The target is the archaeal UPF0179 protein DRN89_00065, or possibly one domain of it.

Target sequence: MSEKKITTFVGEAQAIEGLTFVFVGKTTECDECKLKPVCIDNLEKGRVYRVVSVKDKVHSCPIHKDHVRLVEVEIAPIDVLIDPNLAYEGAIITFTPLLCHEERCKYYRYCHPPGLNPGEKCRIIKVKKKVQCPIDGVLMKATVIPQL

Starting nanobody, numbered sequentially along the chain like the target: QVQLQESGGGLVQAGGSLTLSCAVSGLTSYIDAYGWFRQAPGKEREFVAAIKVGNGDTYYTDSVKGRFTISRDNAKNTVFLQMNSLKPEDTAVYYCAAEIAAFGPPPDELDDFDYWGQGTQVTVSS

Every structure and outcome described here is a computational prediction, not a measurement.

The first candidate carries G54I, and it is predicted to bind far less strongly than the starting design. The binder's Gly54, in CDR2, lies lightly against the target's Ile16, Glu17, Gly18 and Leu19. With isoleucine there, no reliable bound structure emerges. Glycine has no side chain and allows unusual backbone angles, so a branched replacement may crowd the target or strain the loop. The starting design remains the baseline.

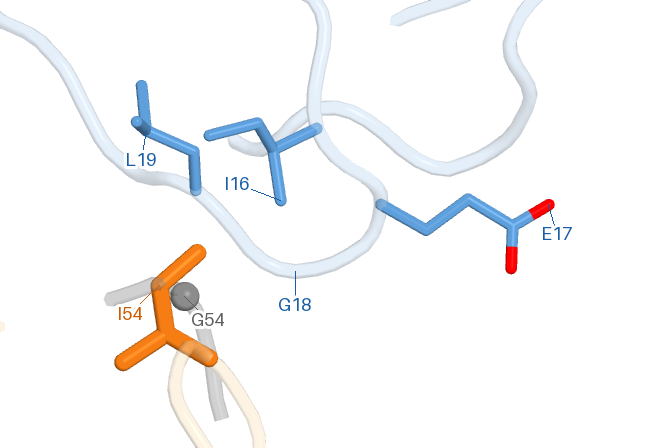
G54I beside target residues Ile16 to Leu19, with the old side chain in gray, the new one in orange and the target's residues in blue. In every panel, a dashed line is a polar contact in that particular model; the description keeps to bonds found in a majority of the models.

D114S is likely a large improvement. In CDR3, Asp114 forms a salt bridge with the target's Lys128, rests against Lys126 and hydrogen-bonds to it through the backbone. Serine only grazes those lysines and Thr143, while the binder's Tyr30 trades contact with target Pro77 for a hydrogen bond to Glu74. These contacts do not explain the gain, though they caution against assuming that every salt bridge helps. D114S enters the baseline.

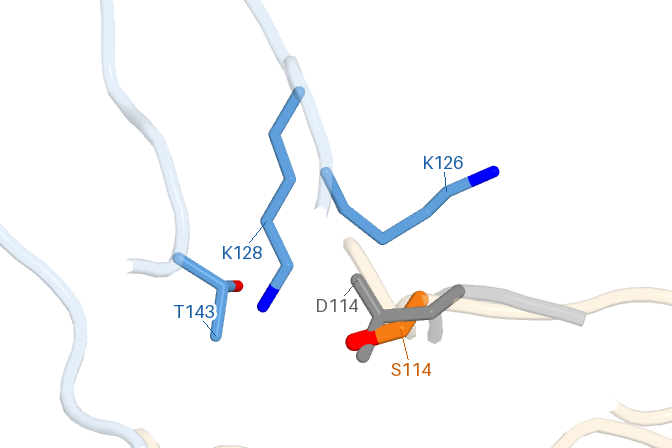
D114S with the target's Lys126, Lys128 and Thr143.

Predicted binding after A101S is on par with that of the baseline. Ala101 in CDR3 sits against the target's Ile78 and Asp79. Serine adds hydrogen bonds to the side chain and backbone of Asp79 but loses Ile78, and the binder's Tyr30 exchanges its bond to target Glu74 for contact with Pro77 and Ile145. The new bonds may only repay the cost of stripping water from the hydroxyl. The edit is not kept.

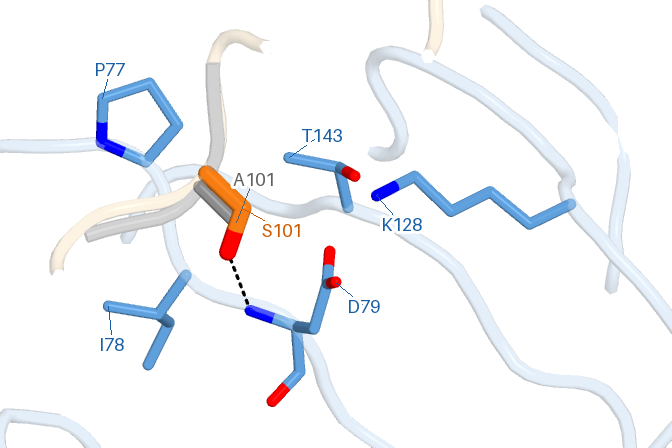
A101S among the target's Pro77, Ile78, Asp79, Lys128 and Thr143.

After Y30E, the binder is expected to match the baseline in affinity. Tyr30 in CDR1 touches the target's Met1 and Glu74 and hydrogen-bonds to Glu74 and the backbone of Ser2. Glutamate gives these up and brings a negative charge near Glu74, keeping only the backbone hydrogen bond to Arg50. The binder's Ile100 picks up target Pro77. The tyrosine ring therefore seems dispensable, but the baseline is unchanged.

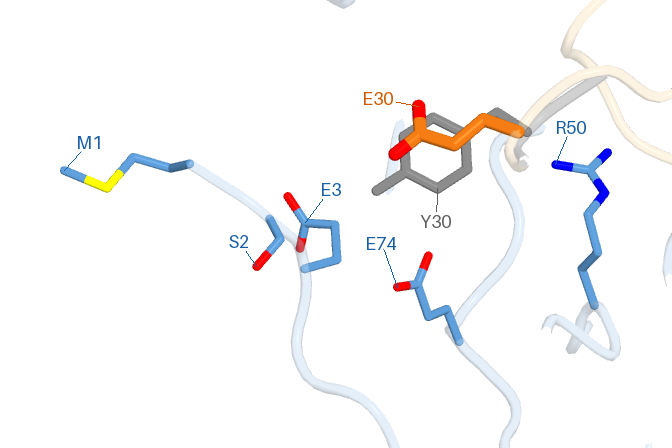
Y30E with the target's Met1, Ser2, Glu3, Arg50 and Glu74.

D32Q/D112W appears to impair modelled binding. Neutral glutamine cannot keep the salt bridge between CDR1's Asp32 and the target's Arg50. In CDR3, tryptophan retains Asp112's backbone hydrogen bond to target Lys128 but not its packing on Lys128 and Lys129. The binder's Ile100 also moves from target Ile125 to Pro77, and its Phe103 loses Phe21. Each edit removes an acid from beside basic target residues, so either could be responsible, and neither is kept.

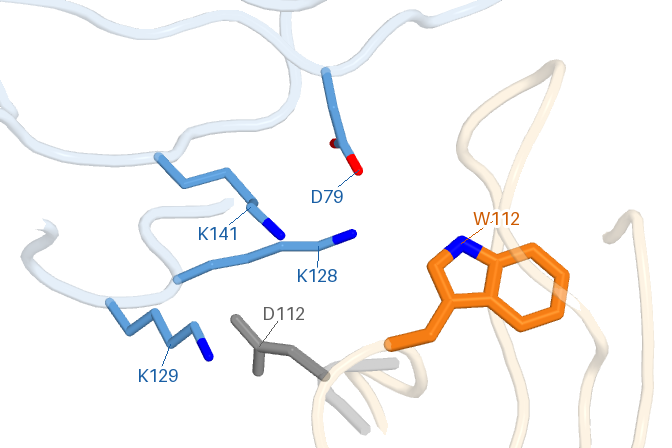
D112W with the target's Asp79, Lys128, Lys129 and Lys141.

The L27V variant is predicted to bind about as strongly as the baseline. Leu27 in CDR1 leans on the target's Met1, which the shorter valine does not reliably reach. Elsewhere, the binder's Tyr30 gains target Pro77 and its Glu109 gains target Tyr110. Chain ends are often mobile, so contact with Met1 may be worth little. Leucine stays.

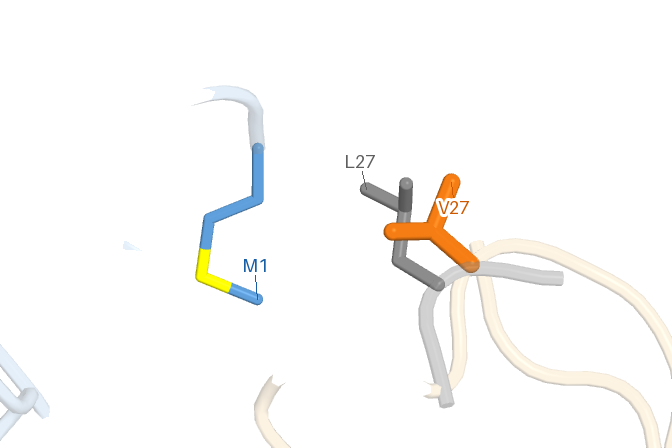
L27V next to the target's Met1.

Y30G/N55G is likely an improvement. Gly30 gives up the tyrosine's contacts with target Met1, Ser2 and Glu74 but holds the backbone hydrogen bond to Arg50. In CDR2, Asn55 has no lasting contact, and Gly55 just brushes target Ile16. In CDR3, Ile100 gains target Pro77 and Asp112 gains Lys141, while Phe103 loses Phe21. The glycines may let the loops settle more comfortably, although their contributions cannot be separated. Both join the baseline.

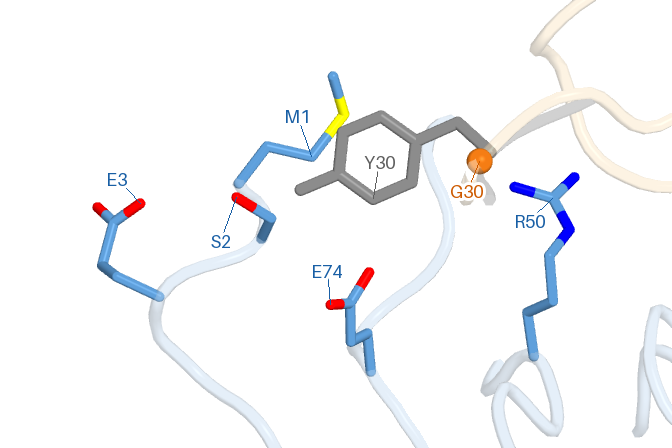
Y30G with the target's Met1, Ser2, Glu3, Arg50 and Glu74.

Predicted binding after G30S/D32F/G54N/F103M is far worse than that of the baseline. No dependable complex is modelled, so only the old contacts offer clues. Phenylalanine cannot replace Asp32's salt bridge to target Arg50, and positions 30 and 54 both lose their glycine. Methionine replaces the Phe103 ring, which lies on the target's Val22, Val48 and Pro114, a nonpolar patch well suited to an aromatic group. Any of these changes could contribute, and all are dropped.

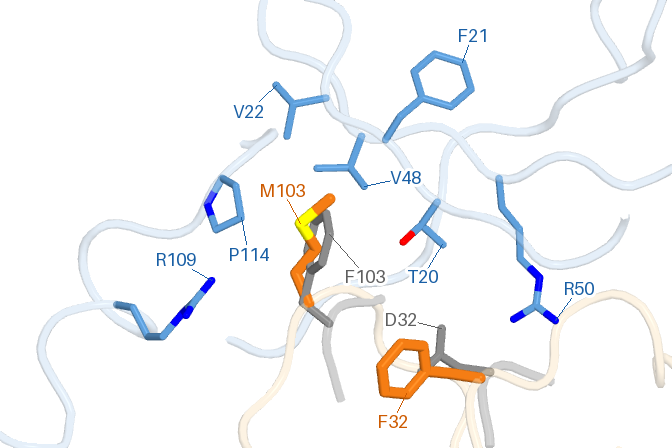
F103M and D32F with the target's Thr20, Phe21, Val22, Val48, Arg50, Arg109 and Pro114.

After E99V, the binder is expected to show a large loss in affinity. Glu99 in CDR3 sits near the target's Asp79, a like charge, but in this baseline it also forms a salt bridge with Lys128. Valine makes no lasting contact, and the binder docks differently. This single edit suggests that the glutamate helps hold CDR3 in place and is worth any repulsion from Asp79. Glu99 stays.

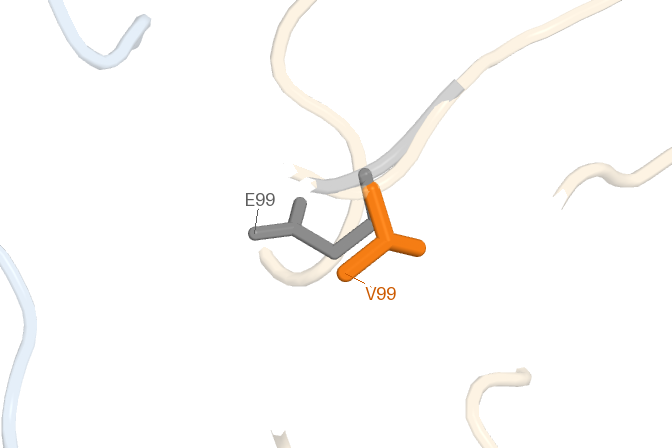
E99V, with the old binder laid onto the new pose and no target residue near enough to draw.

F113Q appears to have no real effect on modelled binding. Phe113 in CDR3 only skims the target's Lys128, and glutamine does the same. A salt bridge from the binder's Glu109 to target Lys141 disappears at no evident cost. Position 113 seems peripheral to the interface, and the baseline keeps its phenylalanine.

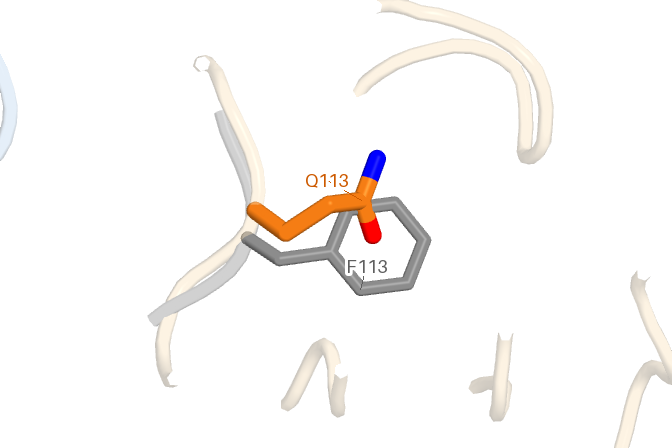
F113Q, with no target residue near enough to draw.

The L27E/G30D/V53P/Y115S variant is predicted to bind far less strongly than the baseline. Position 27 stays clear of the target, Asp30 forms a salt bridge with target Arg50, and Pro53 in CDR2 presses on Gly18. Ser115, however, loses the contact that Tyr115 makes with target Lys126. The binder shifts, and its Ala102 and Phe103 gain contacts around target Pro77 and Asp79, while Glu99 loses its bridge to Lys128 and Ile100 its backbone bond to Arg50. The new contacts apparently cannot make up for those displaced, though no one edit can be blamed. None is kept.

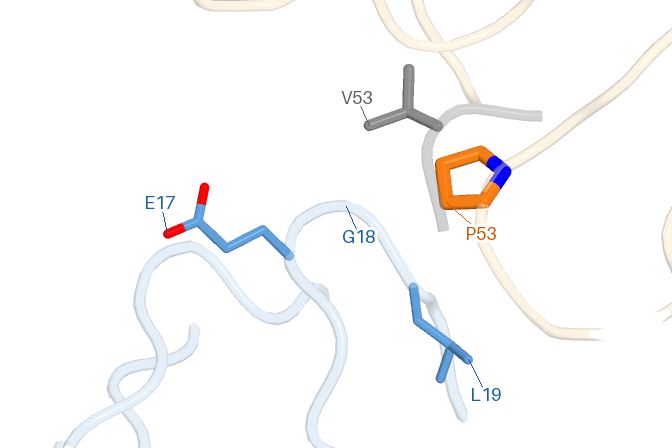
V53P with the target's Glu17, Gly18 and Leu19.

S29E/Y115N is likely a large setback. Ser29 in CDR1 only brushes the target's Arg50 and Val52, and glutamate finds no stable partner there. Asn115 loses the tyrosine's contact with target Lys126. The binder's Asp111 gains target Lys129, but Ile100 comes off Pro77 and Asp112 lets go of Lys128 and Lys141. Removing Tyr115 may loosen this side of CDR3, although S29E could share the blame. The baseline stands.

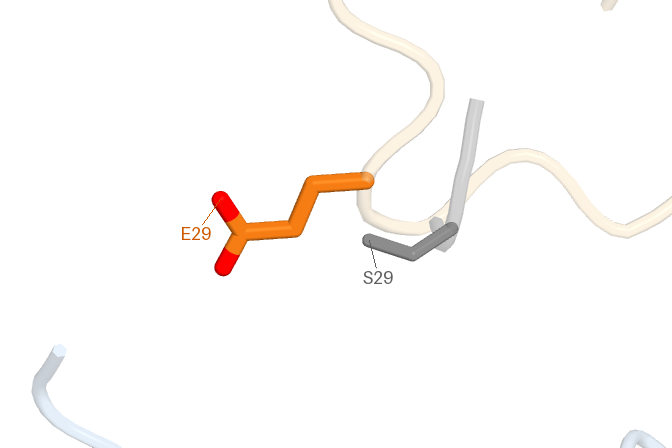
S29E, with the old binder laid onto the new pose and no target residue near enough to draw.

Predicted binding after Y115K is far worse than that of the baseline, and no trustworthy complex is found. Here the edit at the end of CDR3 is isolated. A tyrosine ring can lie along the hydrocarbon stem of the target's Lys126, whereas lysine offers no flat face and brings a like charge. Since neutral serine and asparagine also belong to much weaker candidates, the missing ring is a plausible common cause. Tyr115 stays.

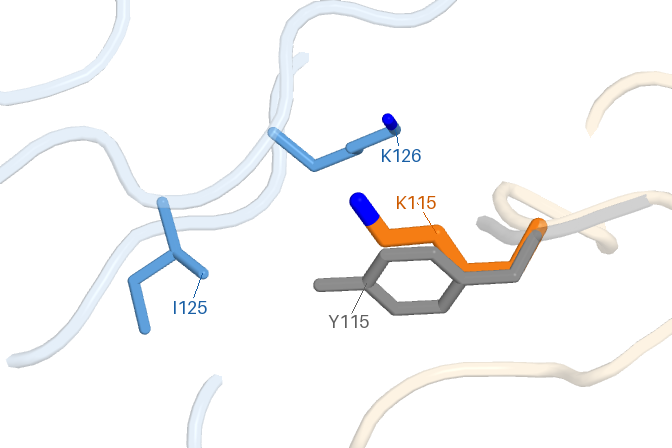
Y115K laid onto the baseline's pose, with the target's Ile125 and Lys126.

After I31P/A101S/L110A/D111P, the binder is expected to gain affinity over the baseline. Ser101 keeps alanine's contact with target Ile78 and hydrogen-bonds to Asp79 and Thr143. Pro31, like isoleucine, only grazes target Arg50, and positions 110 and 111 make no lasting contact before or after. In CDR1, Thr28 now touches target Met1 and pairs backbone to backbone with Glu3, and Ser29 reaches Pro77, while CDR3's Glu109 loses its bridge to Lys141. Proline restricts the backbone, so the loops may be better shaped for binding. A101S alone made no difference on an earlier baseline, and no single edit can be credited. All four are carried forward.

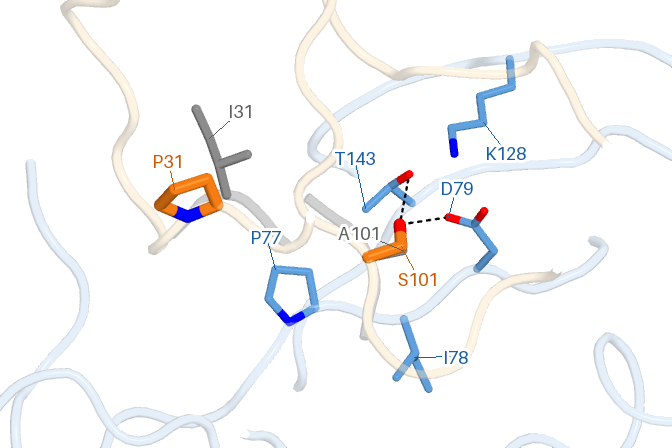
A101S and I31P, with the target's Pro77, Ile78, Asp79, Lys128 and Thr143.

G30N/P31E appears to impair modelled binding severely. In the baseline, the backbone of Gly30 hydrogen-bonds to the target's Arg50 and Glu74. Asn30 instead skims Ile16 and Glu17, and Glu31 lands on Gly18. The binder shifts, and Thr28 and Ser29 lose their hold on target Met1, Glu3 and Pro77. The glycine and proline pair probably supports the CDR1 shape that makes those contacts, and it is retained.

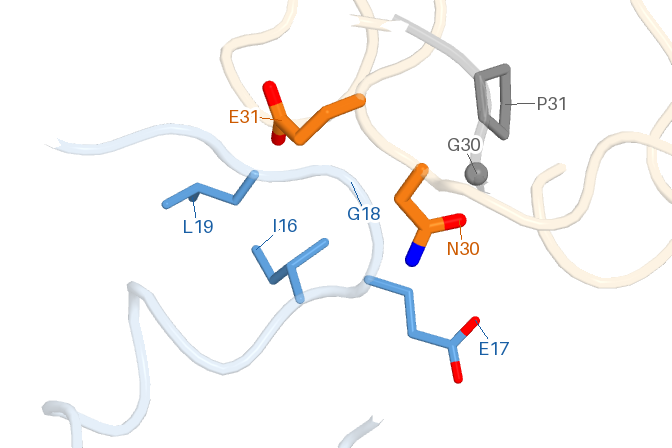
G30N and P31E, with the old binder laid onto the new pose, beside target residues Ile16 to Leu19.

The S29N/G30D/F103W/S114Y variant is predicted to bind far less strongly than the baseline, with no reliable bound structure. The CDR1 edits alter Ser29, which touches target Pro77, and put an acid at position 30 near target Glu74. Tryptophan may be too large for the place Phe103 occupies on the target's Thr20, Phe21, Val22 and Val48. Tyrosine also adds bulk where the small Ser114 sits beside target Lys126 and Lys128. The causes cannot be separated, and the edits are discarded.

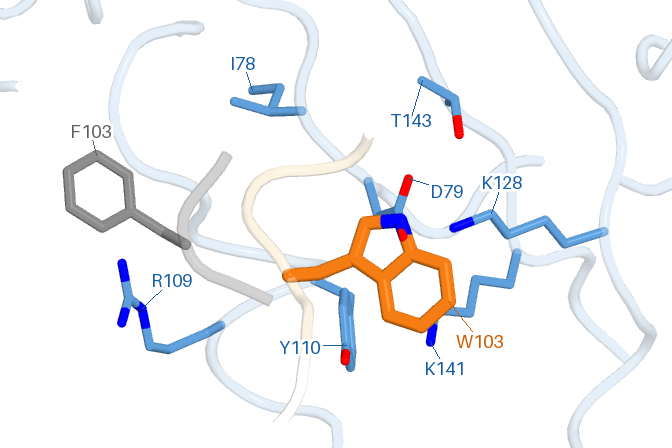
F103W laid onto the baseline's pose, with the target's Ile78, Asp79, Arg109, Tyr110, Lys128, Lys141 and Thr143.

The best design overall carries Y30G/I31P/N55G/A101S/L110A/D111P/D114S. Its interface is modelled with confidence, and it is predicted to bind far better than the starting nanobody.

Final sequence: QVQLQESGGGLVQAGGSLTLSCAVSGLTSGPDAYGWFRQAPGKEREFVAAIKVGGGDTYYTDSVKGRFTISRDNAKNTVFLQMNSLKPEDTAVYYCAAEISAFGPPPDEAPDFSYWGQGTQVTVSS

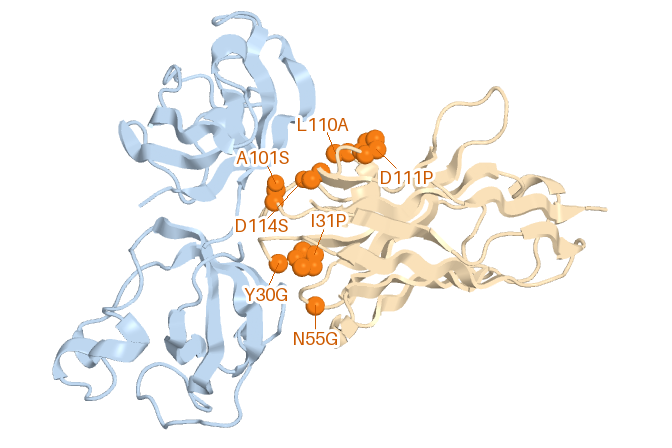
The final complex, with the target in pale blue, the binder in pale orange and side chains that differ from the start as orange spheres.

The predictions favor a binder whose CDR3 lies across the target's strands. Ile100 covers target Pro77, Ile125 and Thr143, the small residue 101 sits by Ile78 and Asp79, Ala102 pairs with the backbone of Pro77, and Phe103 fills the patch from Thr20 to Val22 and Val48. Single edits most clearly support Glu99 opposite target Lys128, Tyr115 against Lys126, serine rather than aspartate at 114, and glycine at 54. Combined edits give weaker support to Phe103, to Asp32 opposite target Arg50, to Asp112 near Lys141, and to a CDR1 with Gly30 and Pro31 that binds largely through its backbone. Positions 27 and 113 tolerate the conservative or peripheral changes made there alone. The predictions argue against adding bulk at 54, removing the acid at 99 or the ring at 115, and pursuing new salt bridges at the cost of shifting the loops.